# Substitutions in a minibinder against a Pleosporales SAM domain-containing protein

The target was a SAM domain-containing protein from Pleosporales.

Target sequence: MSFRALPQSADRKTLFAKLGLNDQVHRLMLEEAARSRDRLSIDPQNLTPHAKSNARVAQPYKWDQLSEMAKYSAQKDLAKYASEYTKPYYEQGWWTNGDNEENWVARWYLWHSFRYRDNRDNRGQVCE

Starting binder sequence: QKKLRKKIKKILKNIKLSKKELKKFKKKAHKALEKIEKSGDKEAAAFFAELIDSVVEDNDVIDEEEYEEYDEMLGENKEVAQ

Modelled complex:
């Protein structure tokens, strides 16, 4: 069992080499993560206490506004409810970080999904 | 040791990097992470990976090429043959 996590900042080539991914599976994982991101982004219970107290915080919530506990829960759900085509890859991502069980594969896809959405939304501001 | 790790993370949270500096940081940091992994120190490797991600999260900006890759896979194709 792998003990190591790739950092979420690892590039696509490193991720593919580590997991043995192809483009088809990668696309499916991106789609699953986008749905998880959307669910995570609309529930104010997922906000950090600081973000909850800030009246300017609005949906969809950004990565840095969400609590680590909410992020851990989302990682577990993403891996648990993954399709039969993607689940074997999420299963390679489990590891223990101190007292917490984490999934670095799920975390990679979640964080990158936020990166994409936030940039896409900024581009939409220009186009209206 | 846990105390020290939390202090280091707080210090790194205040670092602001330009786009060029972030690219250099990522390149050097991932290379250093590889060396730590090869040394067999799994705890140090996991901690260093967390440090990298903390710095990247505070400074990250998706570049155009990277965005286009995601958009092709998730979004509608916007290149329209007219």

All structures, and all judgments of whether binding rose, fell or held steady, came from computation rather than experiment.

## 1. E69P

E69P, in binder helix 4, was predicted to weaken binding. Glu69 had formed a salt bridge with target Arg12, whereas proline made no lasting contact, and neighboring Tyr70 lost its hydrogen bond to target His112. Proline may have disturbed the helix as well as removing the charge. The starting design remained the template.

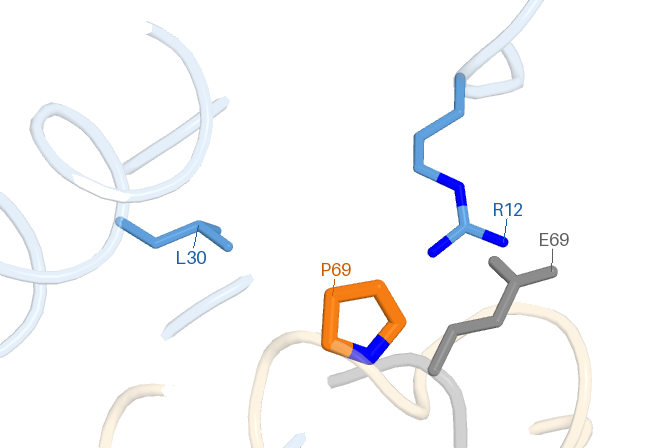
E69P near target Arg12 and Leu30, with the old side chain in gray, the new one in orange and target residues in blue. The close-ups each come from a single predicted structure, whose polar contacts are dashed; a bond that most other predictions lack is treated as absent in the text.

## 2. V56R

Predicted affinity fell sharply with V56R in helix 3. Val56 had rested against target Ser9 and Trp111, a site that may be too tight for a long, charged side chain. The candidate could not be placed reliably on the target, so this explanation was tentative.

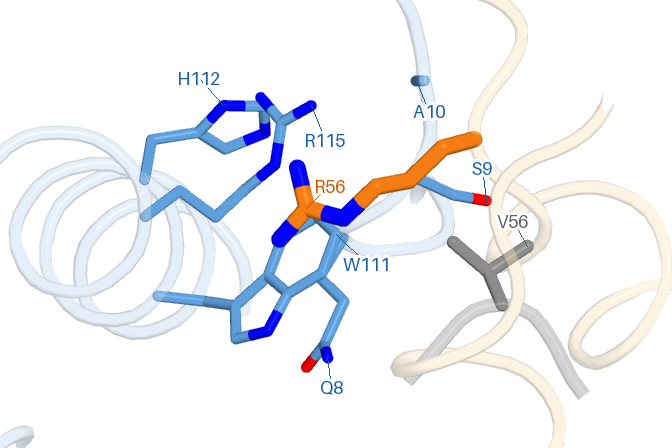
V56R superimposed on the template's pose, near target Ser9, Trp111 and Arg115.

## 3. Y67F

Y67F, in helix 4, was computed to be neutral and was not adopted. Phenylalanine lay against target Tyr116, Asn119, Arg120 and Arg123 just as tyrosine had, suggesting that the hydroxyl contributed little.

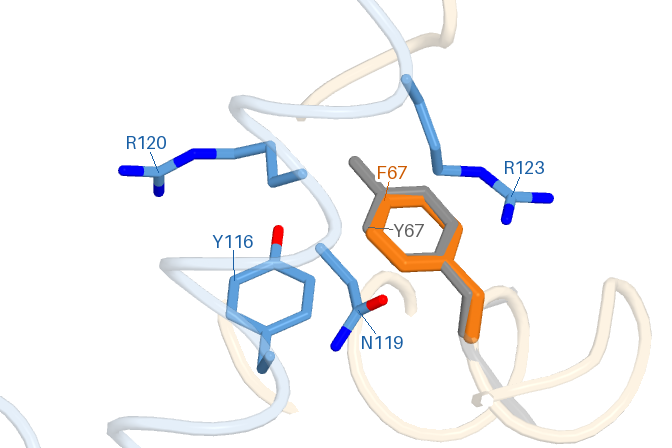
Y67F among target Tyr116, Asn119, Arg120 and Arg123.

## 4. E66I and L74Q

The helix 4 pair E66I and L74Q was computed to be unfavorable. Position 66 traded a salt bridge with target Arg115 for packing against Trp108 and His112. Leu74 had touched target Leu30, Glu31 and Tyr116; the polar glutamine kept only Tyr116 of these, hydrogen-bonding to it and to Arg120. The binder also shifted on the target, and neither substitution could be blamed alone.

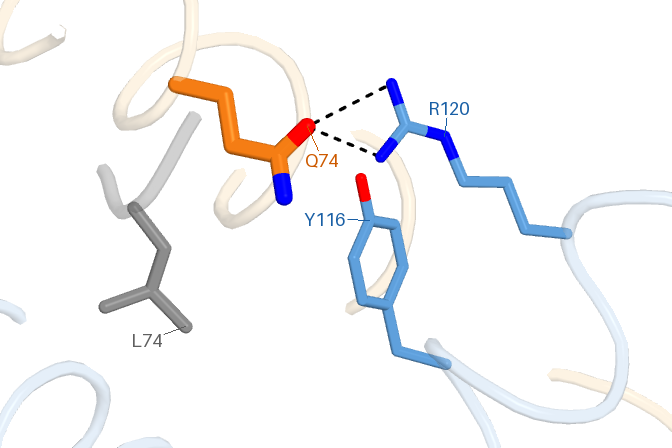
L74Q beside target Tyr116 and Arg120, with the template superimposed on the new pose.

## 5. E64G, E72N and L74M

Together, E64G, E72N and L74M in helix 4 left predicted affinity about the same. Glycine removed a salt bridge to target Arg123, Asn72 gave up a marginal contact with target Arg27, and Met74 reached target Leu30 and Glu31 but no longer Tyr116. New contacts from the binder's loop, Asp60 to target Asn119 and Ile62 to target Tyr116, may have compensated. The template was kept.

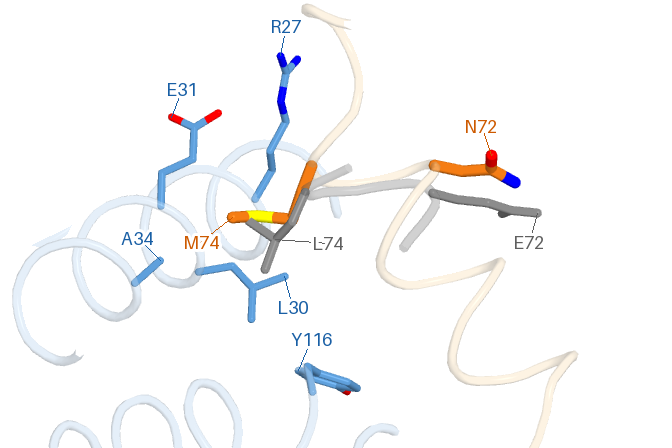
L74M and E72N near target Arg27, Leu30, Glu31 and Tyr116.

## 6. I52T and E57L

Combining I52T and E57L in helix 3 was predicted to weaken binding. Position 52 only grazed target Ser9, before and after. Leu57 preserved packing against target Trp63 and Trp111 but could not reproduce the glutamate's hydrogen bonds to Gln8 and Trp63. That loss was a plausible cause, although it was not isolated, and binder Tyr70 also parted from target His112.

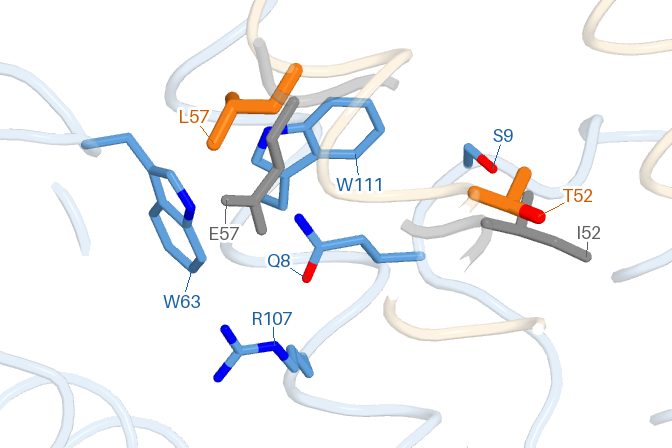
E57L and I52T near target Gln8, Ser9, Trp63 and Trp111.

## 7. D53K and E69W

D53K in helix 3, with E69W in helix 4, was computed to be strongly unfavorable. Asp53 had hydrogen-bonded to the backbone of target Gln8 and Ser9, and Glu69 had paired with target Arg12. Neither replacement offered a carboxylate for these roles, but no dependable complex emerged to show which mattered more.

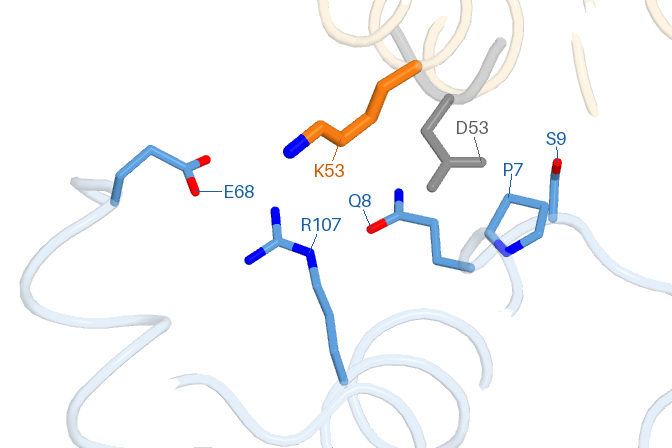
D53K near target Pro7, Gln8, Ser9 and Arg107.

## 8. A49I and D58K

A49I and D58K, both in helix 3, were predicted to strengthen binding. Ala49 had reached only target Pro7, while isoleucine also covered Phe3 and Ala5. Position 58 made no persistent contact in either form. Binder Ala45 and Ile52 gained packing against target Phe3 and Pro7, respectively, and Glu57 gained a salt bridge to target Arg107, although Asp53 lost its hydrogen bonds to target Ser9. Fuller burial of the target's nonpolar loop seemed the likeliest explanation, but the substitutions were not tested apart. Both entered the template.

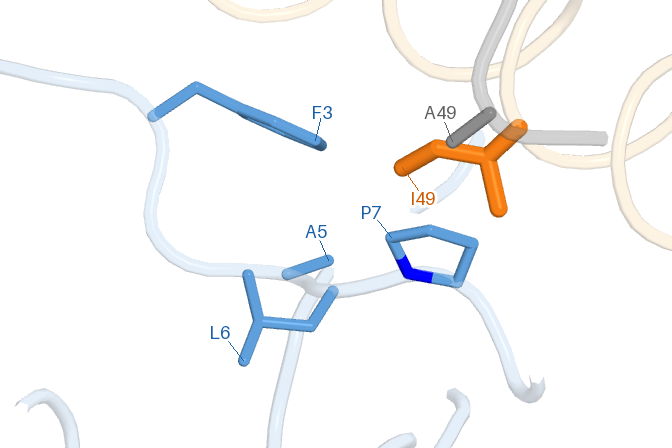
A49I beside target Phe3, Ala5, Leu6 and Pro7.

## 9. E37W and D53L

With E37W in helix 2 and D53L in helix 3, predicted affinity fell steeply. Glu37 had lain against target Phe3, and Asp53 had still bonded to the backbone of target Gln8, which a leucine side chain cannot do. The new contacts could not be modelled with confidence. Another large loss on replacing Asp53 pointed to that residue, though the bulky tryptophan may have contributed.

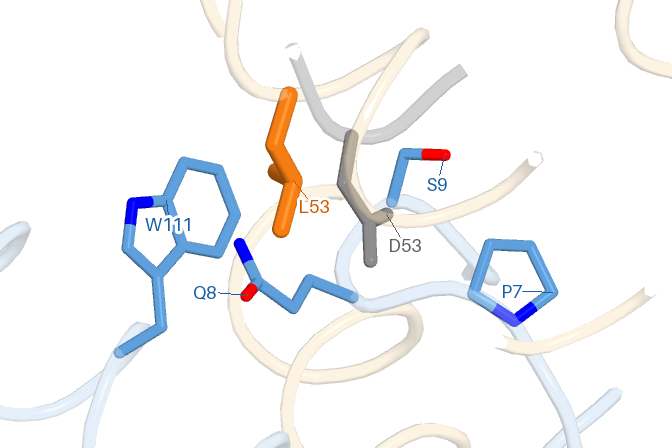
D53L superimposed on the template's pose, near target Pro7, Gln8, Ser9 and Trp111.

## 10. Y70K

Y70K, in helix 4, was computed to be unfavorable. Tyr70 had nestled among target Leu30, His112 and Tyr116 and hydrogen-bonded to the histidine, whereas lysine found no stable partner. The binder shifted, and its Glu64 and Tyr67 lost hold of target Arg123, suggesting that the ring had helped seat the helix.

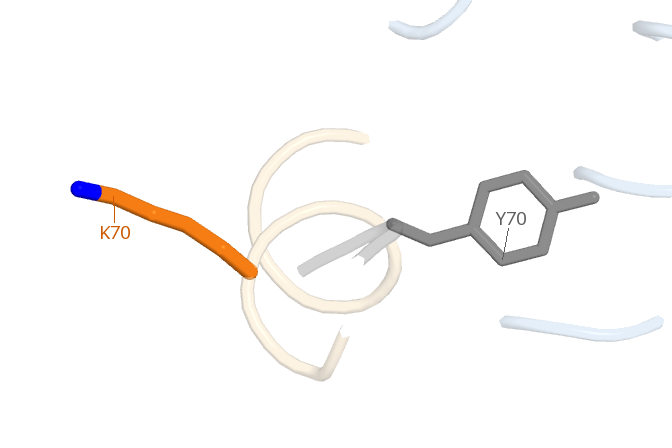
Y70K with the template superimposed on the new pose and no target residue near enough to be drawn.

## 11. D60E

Predicted affinity fell with D60E, in the loop between helices 3 and 4. Asp60 had fitted against target Trp111 and Arg115, forming a salt bridge with the latter. Glutamate carried the same charge yet sustained none of this, so the site appeared sensitive to side-chain length.

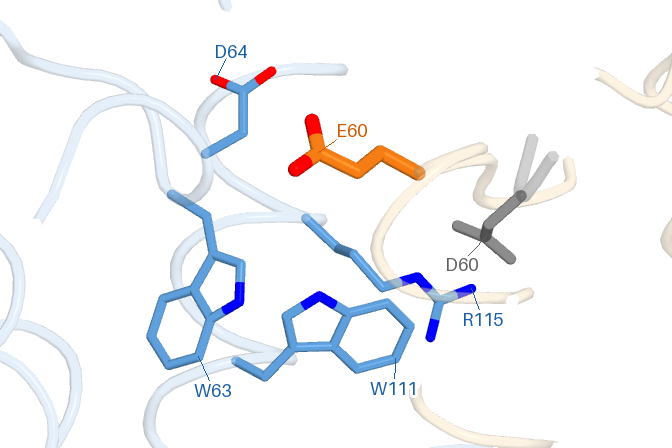
D60E near target Trp63, Asp64, Trp111 and Arg115.

## 12. I62D, E66R and E76F

The candidate bearing I62D, E66R and E76F was computed to be unfavorable. In the binder's loop, Asp62 merely brushed target Arg115 and Asn119, where isoleucine had packed. Arg66 put a positive charge beside target Arg115 in place of a salt bridge. Phe76, beyond helix 4, exchanged a salt bridge with target Arg27 for a faint contact with Tyr116. Any of these changes could have contributed.

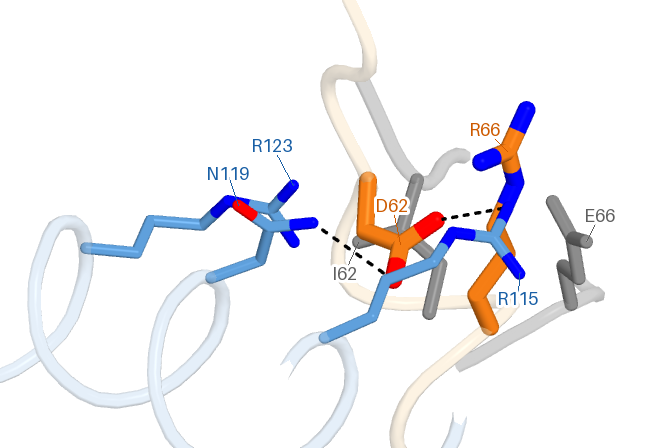
I62D and E66R near target Arg115, Asn119 and Arg123.

## 13. L74M

On its own, L74M made no appreciable difference to predicted binding and was not retained. Methionine again kept target Leu30 and Glu31 while releasing Tyr116. Binder Ile62 and Glu66 picked up contact with that tyrosine, perhaps offsetting the loss.

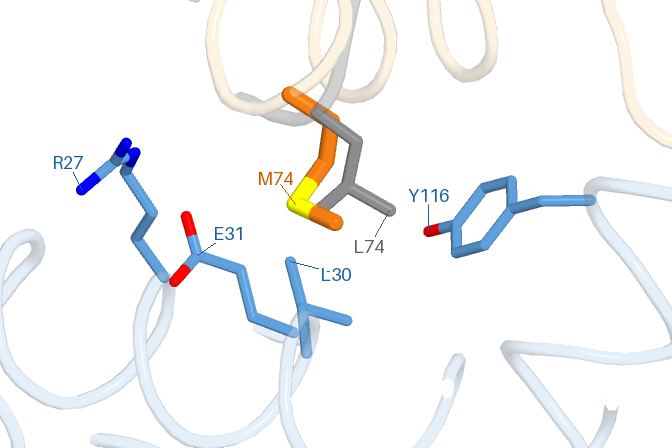
L74M near target Arg27, Leu30, Glu31 and Tyr116.

## 14. I62M

Predicted affinity rose with the loop substitution I62M. Methionine retained isoleucine's packing against target Arg115 and Asn119, extended it to Tyr116, and added a backbone hydrogen bond to Asn119. Its longer, unbranched side chain probably followed this surface better. Binder Tyr70 lost its hydrogen bond to target His112, which therefore seemed dispensable. Met62 was carried forward.

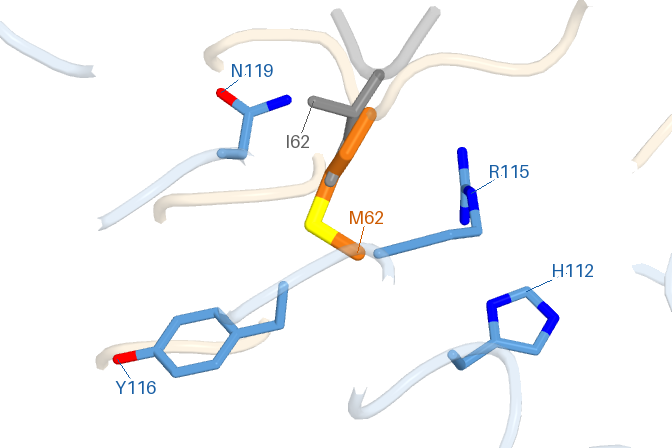
I62M beside target His112, Arg115, Tyr116 and Asn119.

## 15. A45S and E66N

A45S in helix 3 and E66N in helix 4 were together predicted to weaken binding greatly. Ala45 had touched target Phe3 and Glu66 had paired with target Arg115, but neither replacement maintained a contact. Binder Met62 also lost its backbone bond to target Asn119. Loosening separate parts of the interface at once might explain the size of the effect.

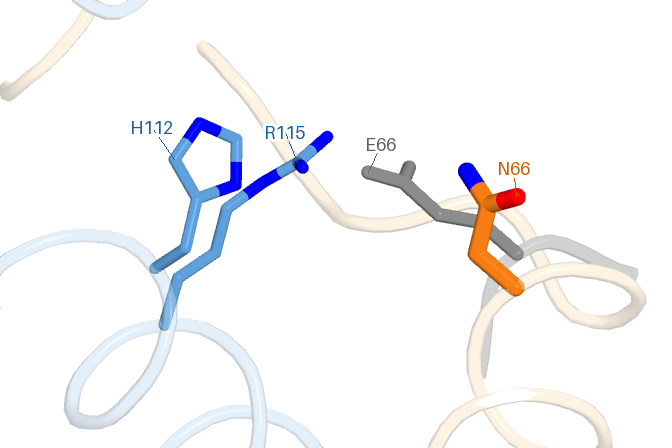
E66N near target His112 and Arg115.

## 16. E37I, Y67I and M73E

E37I in helix 2, with Y67I and M73E in helix 4, was computed to be favorable. Ile37 still met target Phe3, and Ile67 kept the tyrosine's partners. Met73 had lain across target Asp23, His26, Arg27 and Leu30; glutamate instead formed a salt bridge with target Arg12 and a hydrogen bond to His26. This polar pairing may have helped, but its share could not be separated from that of the isoleucines. All three substitutions were kept.

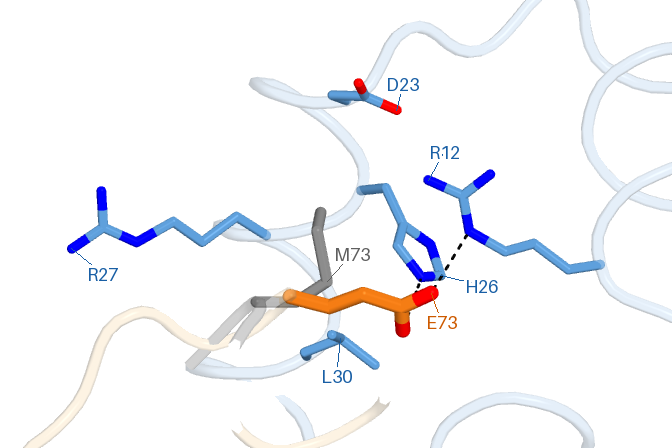
M73E near target Arg12, Asp23, His26, Arg27 and Leu30.

## The resulting design and the target's preferences

The best design combined E37I, A49I, D58K, I62M, Y67I and M73E, and its predicted affinity was far above that of the starting binder.

Final sequence: QKKLRKKIKKILKNIKLSKKELKKFKKKAHKALEKIIKSGDKEAAAFFIELIDSVVEKNDVMDEEEIEEYDEELGENKEVAQ

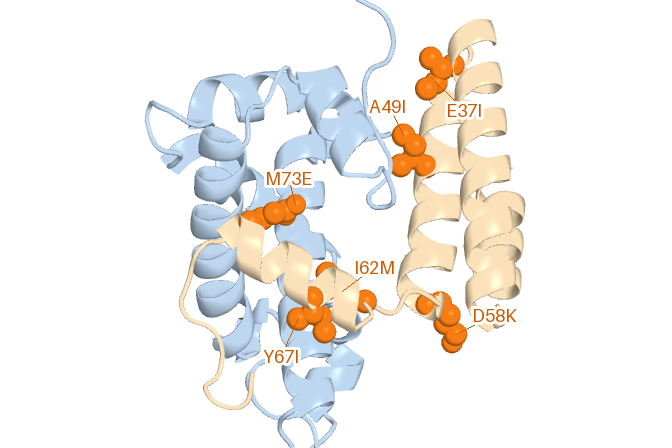
The final complex, with the target in pale blue, the binder in pale orange and side chains that differ from the start as orange spheres.

The predictions favored nonpolar binder side chains against the target's Phe3 to Pro7 loop, as supplied by Ile37, Ala45 and Ile49. They also favored acidic residues facing polar and basic groups: Asp53 at the backbone of target Gln8, Glu57 at target Gln8, Trp63 and Arg107, Glu66 at target Arg115, and Glu73 at target Arg12. These preferences were all inferred from combined substitutions.

Single substitutions gave firmer support to a compact Val56 against target Trp111, a short acidic Asp60 at target Arg115, and a flexible Met62 and aromatic Tyr70 around target Tyr116. Binder positions 67 and 74 tolerated the other hydrophobic residues tried. The predictions disfavored proline at binder position 69, long basic side chains at 56 or 70, a longer acid at 60, and every combination that removed the carboxylate from 53, 57 or 66.